User: The target is a lipoprotein from Erwiniaceae.

Target sequence: MKKIMLLFLLILASCGSGDKLQFNLPGDANITLNSICINAKSGEILSYYLLSSSVNQYKKPLSMEDDIQKFYPNMCVFSRFEKNESYTLIYILDQKKYRVEFRVDHEGNIIKKFR

Starting nanobody: DVQLVESGGGLVQAGGSLRLSCAASGFTLSIFTMYWGRQAPGKGREWVSGIDPFDGRTAYASSVKGRFTISRDNAKNTLYLQMNNLKPEDTALYYCVKSLYLSPDSGDIDDPDNYWGQGTQVTVSS

This is the structural model for those sequences.
Amino acid sequence: MKKIMLLFLLILASCGSGDKLQFNLPGDANITLNSICINAKSGEILSYYLLSSSVNQYKKPLSMEDDIQKFYPNMCVFSRFEKNESYTLIYILDQKKYRVEFRVDHEGNIIKKFR
Amino acid sequence: DVQLVESGGGLVQAGGSLRLSCAASGFTLSIFTMYWGRQAPGKGREWVSGIDPFDGRTAYASSVKGRFTISRDNAKNTLYLQMNNLKPEDTALYYCVKSLYLSPDSGDIDDPDNYWGQGTQVTVSS
Repeated sequence: MKKIMLLFLLILASCGSGDKLQFNLPGDANITLNSICINAKSGEILSYYLLSSSVNQYKKPLSMEDDIQKFYPNMCVFSRFEKNESYTLIYILDQKKYRVEFRVDHEGNIIKKFR
Repeated sequence: DVQLVESGGGLVQAGGSLRLSCAASGFTLSIFTMYWGRQAPGKGREWVSGIDPFDGRTAYASSVKGRFTISRDNAKNTLYLQMNNLKPEDTALYYCVKSLYLSPDSGDIDDPDNYWGQGTQVTVSS
């Protein structure tokens, strides 16, 4: 019992929760059916983004750029957002990790998801 | 330039433990899905374990579940595989893999978008 519990605890301590939730800050972006534009303060730098979607079952990004330097207002990701699909944008702005989640309903309305 | 440098392999008796390391450079390891893969002599590549960039979810091949643990150190840009209770069938060349897949589960370990390191040899004697 104790040996199995110790082995199980080691697995749990190292497996499944080895990292924090990385992109946990609520993002701030304006979303249209053709774009998601990150809001930022003057002087903030966008260095990374990744857009994923239920369109391909979240298997691979629809769009991403890493190792970039973009300044507001040059912080838009252009994509065609389809009805009845969900989307996640993660991004790094001044080394802080943000997430925006939204979906497009059957009428084409954009619905943001709060965390 | 993207580089993945694996280390920590070696010869070990059955029942033993090893810890593999993968030092990444040229990219931020923690924003990509990372895998450990392996290739035994005369066999194809096999997905072993994965960790995702979103909430650090992990997944394992059934043959290693409960014995192996994937983890990462974001400050060192380094991926780890703790291997316990090693068996002769774990003998393989072990690879660190950078993936565009967004799930820690293996989709296609041979996907052409995957980037593979050079590997580190693990040999488990009976």

Model: All structures and binding effects here are predicted rather than measured.

User: What happens with the nanobody changes L to V at position 100 and L to V at position 102?

Model: Computed binding goes down sharply. In the starting CDR3, L100 only grazes the target, while L102 rests against target L50, K59, K60 and P61 and forms a backbone hydrogen bond with K59. The mutant has no reliable pose. Valine may be too short, though neither change is tested alone.

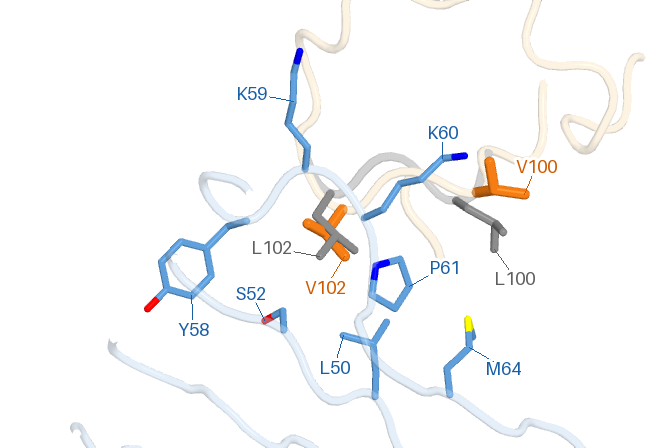
L to V at positions 100 and 102 near target L50 and K59 to P61, with old side chains gray, new ones orange and target residues blue. Each close-up shows one of several predicted models, with close polar atoms joined by dashes; the discussion ignores those that don't recur across predictions.

User: What about I to L at position 51 and Y to D at position 101?

Model: Computed binding drops. Binder I51 has no stable target contact, whereas Y101 leans on target K60. Losing that packing could matter, but the mutant cannot be placed with confidence.

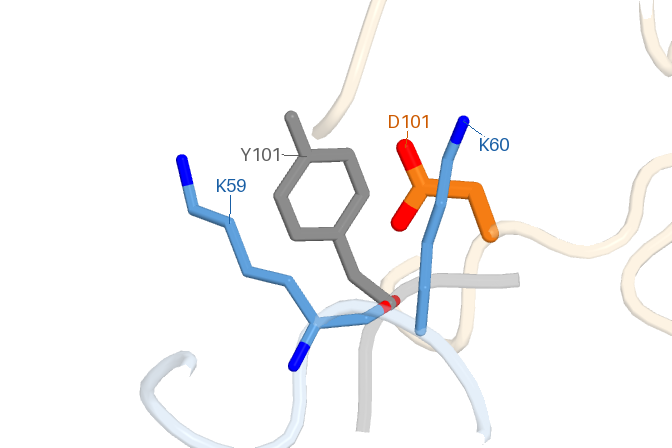
Y to D at position 101, beside target K59 and K60.

User: And I to H at position 31, F to L at 54 and D to E at 55?

Model: Computed binding holds about level, so the starting design remains the current lead. In CDR1, H31 keeps isoleucine's contact with target Y48, reaches D66 and I92, and hydrogen-bonds to Y48 and D66. In CDR2, L54 stays against target I90 but loses a backbone bond to Q22. Binder residue 55 trades packing on target L21 for a salt bridge with R99. Gains and losses may cancel.

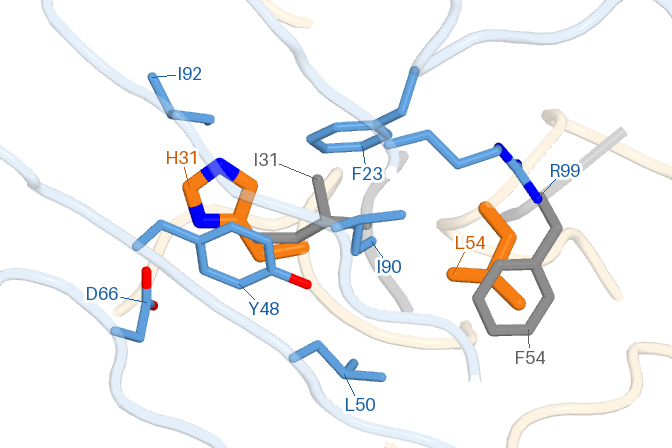
I to H at position 31 and F to L at 54, near target Y48, D66 and I90.

User: How about F to A at position 54 with D to T at 55?

Model: Computed binding falls steeply. The original residues lie against target I90 and L21, respectively, and no dependable pose emerges without them. Alanine plausibly offers too little hydrophobic surface.

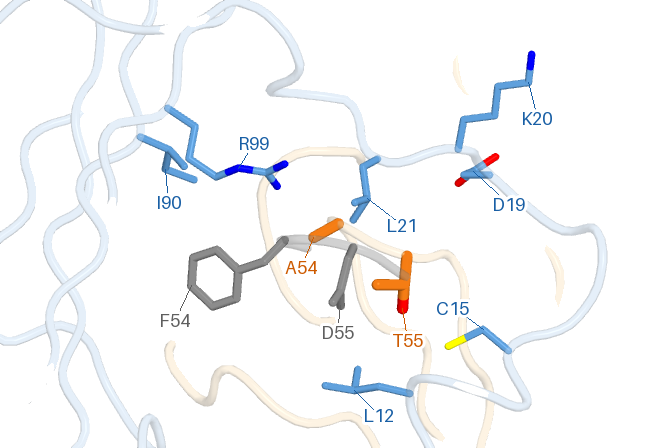
F to A at position 54 and D to T at 55, near target L21, I90 and R99.

User: What do T to S at position 58 and Y to S at 101 do?

Model: They lower computed binding. Binder position 58 makes no lasting contact either way. Y101 packs against target K60, but serine only brushes that lysine and its neighbor, the likelier cause.

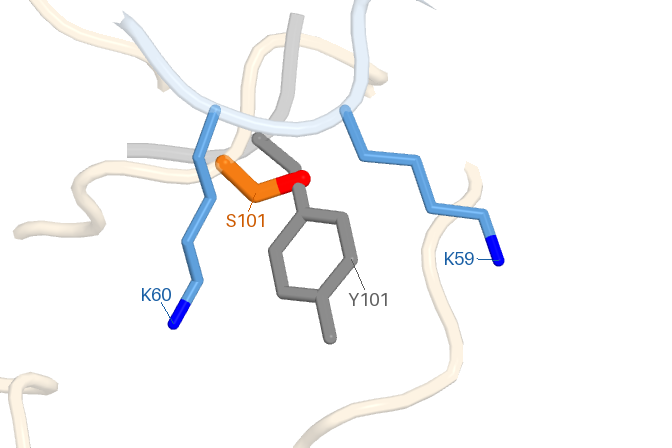
Y to S at position 101, beside target K59 and K60.

User: And D to G at position 55 with Y to S at 101?

Model: Computed binding goes down. The replaced side chains meet target L21 and K60 in the current lead, but the mutant's placement is too uncertain to show what is lost.

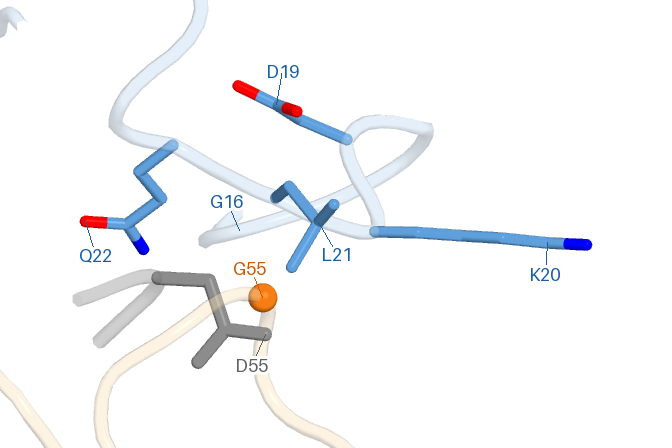
D to G at position 55, near target D19 to Q22.

User: What about F to S at position 32 and L to D at 102?

Model: There is a large fall in computed binding, and no trustworthy pose. Binder F32 normally covers target M64 and D66, while L102 sits by target L50 and P61. Small polar or charged replacements probably suit this packing poorly.

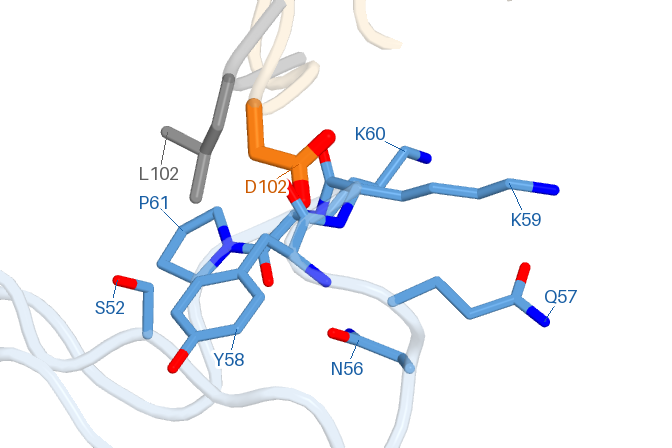
L to D at position 102, overlaid on the lead's pose near target Y58 to P61.

User: How do F to I at position 54 and Y to W at 101 fare?

Model: Computed binding declines. Binder I54 still meets target I90, exchanging a backbone bond to Q22 for one to R99. Tryptophan covers target K59 as well as K60, and binder D55 gains a salt bridge with target R99. These contacts do not explain the decline.

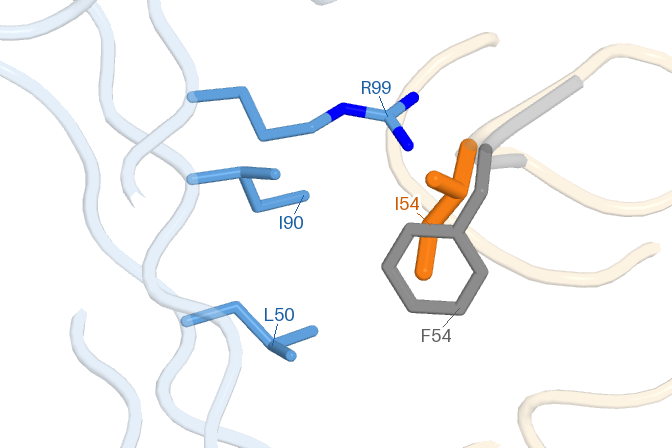
F to I at position 54, near target L50, I90 and R99.

User: And P to I at position 53 with D to E at 55?

Model: Computed binding goes up, making this mutant the current lead. Binder P53 only grazes target Q22, whereas I53 makes a backbone hydrogen bond to it. E55 merely skims target D19 and L21, loosening aspartate's packing, and binder Y101 gains contact with target K59. Replacing proline frees a backbone NH, which may help, though the changes are not separated.

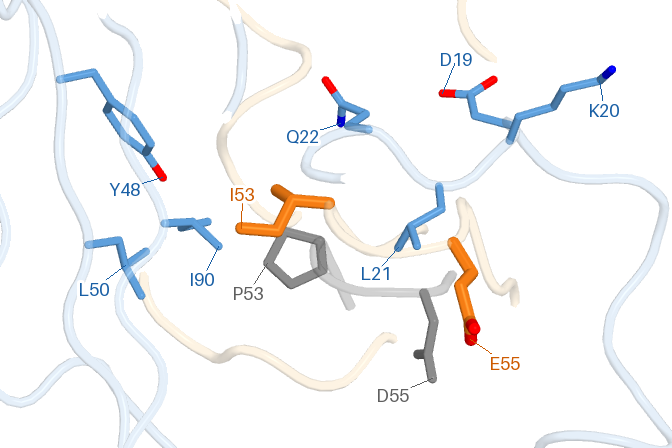
P to I at position 53 and D to E at 55, near target D19, L21 and Q22.

User: What about I to H at position 31, F to L at 54 and Y to E at 101?

Model: Computed binding rises, and all three carry forward. Binder H31 keeps the contacts with target Y48, adding packing on D66 and I92 and a hydrogen bond to D66. Binder L54 swaps a backbone bond to target Q22 for one to R99 and meets I90. The binder's E101 retains target K60 but loses K59.

Elsewhere, binder I51 reaches target D19, and binder E55 pairs with target R115, despite nearing the target's own E101. The changes at 31 and 54 appeared earlier in a neutral mutant, so their value may depend on the other changes.

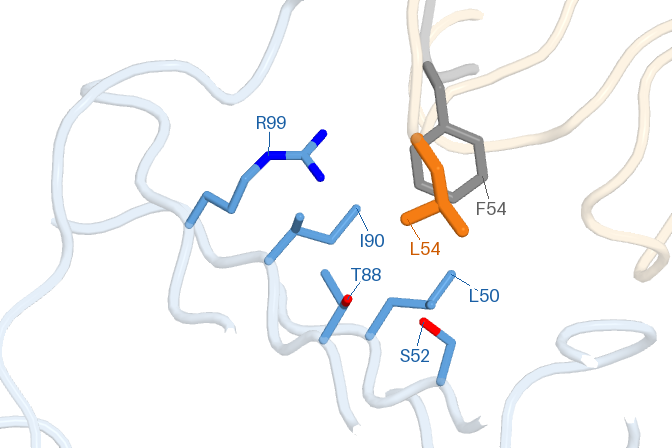
F to L at position 54, near target T88, I90 and R99.

User: And D to G at position 52, L to N at 100 and L to M at 102?

Model: Computed binding drops a long way. Binder M102 keeps leucine's partners, N100 stays peripheral, and G52 removes a charge near target D19. However, the pose moves, breaking binder I51's contact with target D19 and binder L54's bond to target R99. No single change can be blamed.

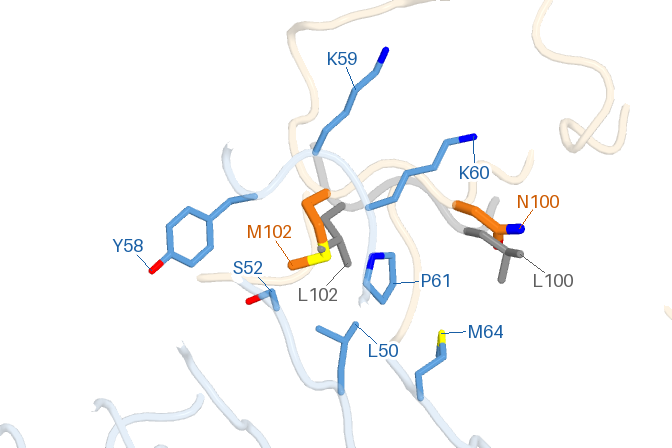
L to N at position 100 and L to M at 102, near target L50, Y58 to P61 and M64.

User: What follows from D to Y at position 52 and R to T at 57?

Model: Computed binding goes up, and this becomes the current lead. Binder D52 sits near the similarly charged target D19, which binder R57 hardly reaches. Neither replacement makes a steady contact, so relief of repulsion is plausible, although removing that charge does not suffice in the glycine mutant. Binder F32, I53 and L54 also gain packing on target D66, F23 and Y58, respectively, while L54 leaves target I90.

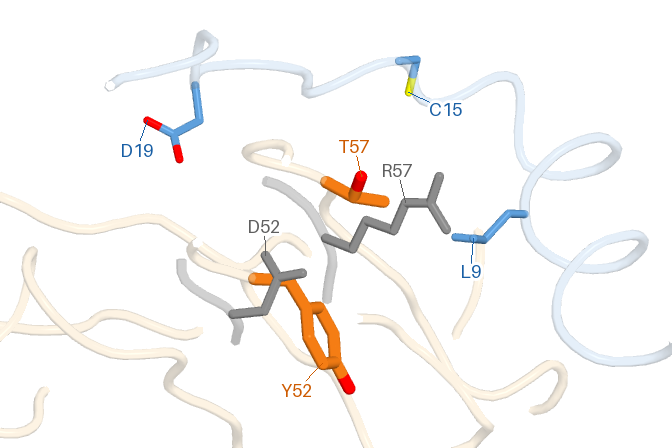
D to Y at position 52 and R to T at 57, with target L9, C15 and D19.

User: How about S to Y at position 30 and D to K at 105?

Model: Computed binding goes down markedly. Binder S30 makes a backbone hydrogen bond to target Q22, whereas tyrosine lies against target K97. The nanobody shifts, and its E55 loses the salt bridge to target R115. Binder position 105 has no stable contact either way, suggesting bulk at 30 is responsible, though the charge reversal may contribute.

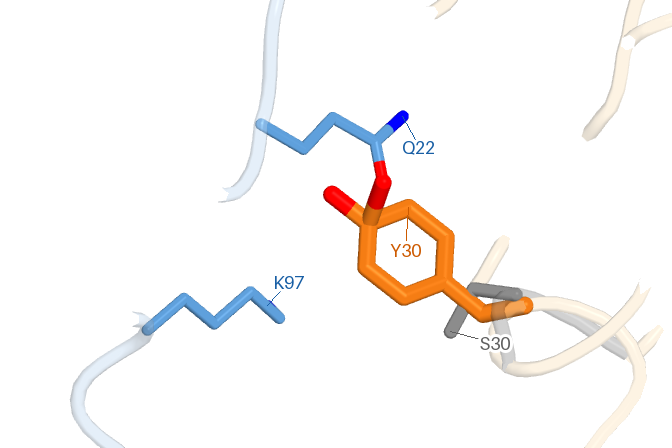
S to Y at position 30, with target Q22 and K97.

User: And L to P at position 100 with L to F at 102?

Model: The loss in computed binding is large, with no reliable pose. In the current lead, L100 is peripheral and L102 nestles among target L50 and Y58 to P61. Proline may distort CDR3, or phenylalanine may crowd that site.

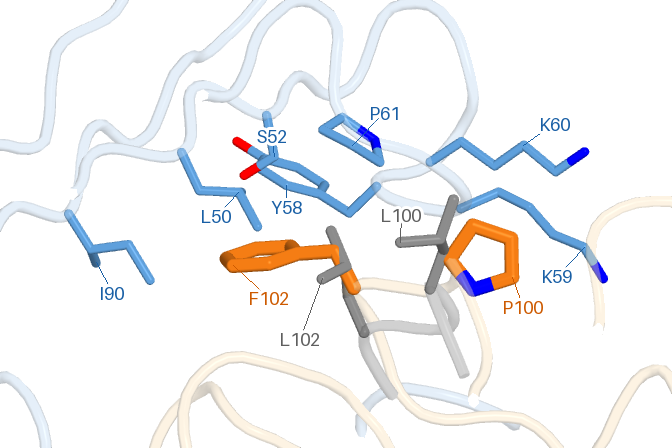
L to P at position 100 and L to F at 102, near target L50 and Y58 to P61.

User: What about I to W at position 53 and D to E at 113?

Model: Computed binding falls sharply. Binder E113 preserves the salt bridge to target K60. Binder I53 rests on target F23, but tryptophan meets target D19, L50 and I90 in an altered pose. Binder S30 and H31 lose their backbone bonds to target Q22 and Y48, and H31 leaves target I92. The large ring probably displaces the nanobody.

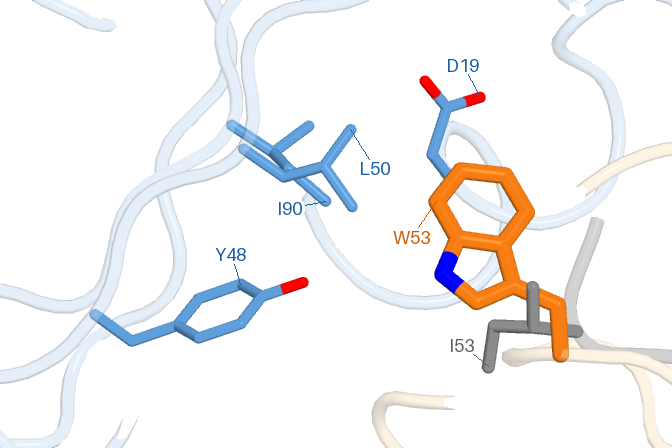
I to W at position 53 near target D19, L50 and I90, with the lead overlaid on the mutant's pose.

User: And I to F at position 53 with L to M at 100?

Model: Computed binding goes far down. Binder M100 packs more closely than leucine on target P61 and M64, but binder F53 leaves target F23 and only skims L50 and I90. The pose moves and the same CDR1 contacts disappear as with tryptophan, suggesting aromatic bulk fits poorly at 53.

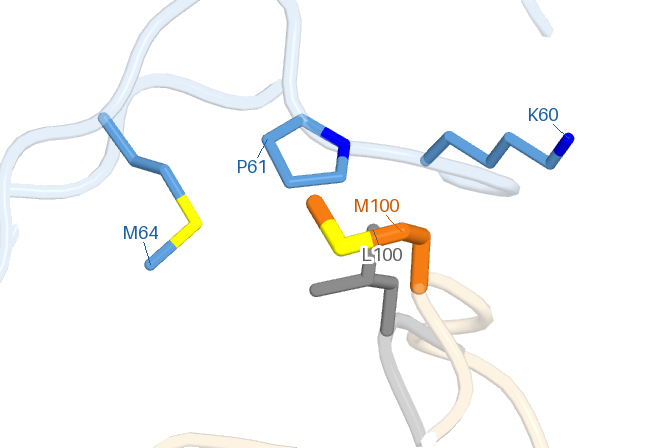
L to M at position 100, near target K60, P61 and M64.

User: Which design is best overall, and what does this target want?

Model: The best carries H31, Y52, I53, L54, E55, T57 and E101, with computed binding far above the start and a confidently predicted interface.

Final sequence: DVQLVESGGGLVQAGGSLRLSCAASGFTLSHFTMYWGRQAPGKGREWVSGIYILEGTTAYASSVKGRFTISRDNAKNTLYLQMNNLKPEDTALYYCVKSLELSPDSGDIDDPDNYWGQGTQVTVSS

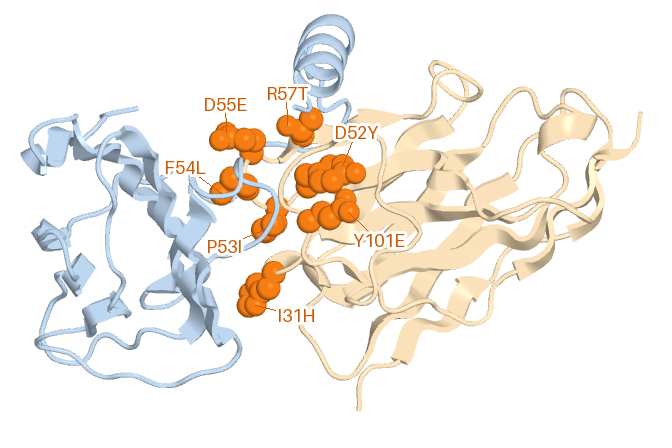
The final complex, with the target pale blue, the binder pale orange and side chains that differ from the start as orange spheres.

The predictions favor contacts from all three binder loops. In CDR1, they favor a small S30 by target Q22, a hydrogen-bonding H31 against target Y48, D66 and I92, and a hydrophobic F32 over target M64 and D66.

In CDR2, they favor aliphatic side chains at 53 and 54, against target F23, Y58 and T88, and an acidic E55 pairing with target R99 and R115. Near target D19, which meets binder I51 and forms a salt bridge with framework R72, an uncharged residue at binder position 52 appears suitable.

In CDR3, they favor leucine at 102, against target L50 and Y58 to P61, with acidic residues at binder positions 111 and 113 pairing with target K60.

The predictions argue against aromatic bulk at binder positions 30 and 53, alanine at 54, and replacing L100 or L102. Because every mutant combines changes, these preferences for individual positions remain inferences.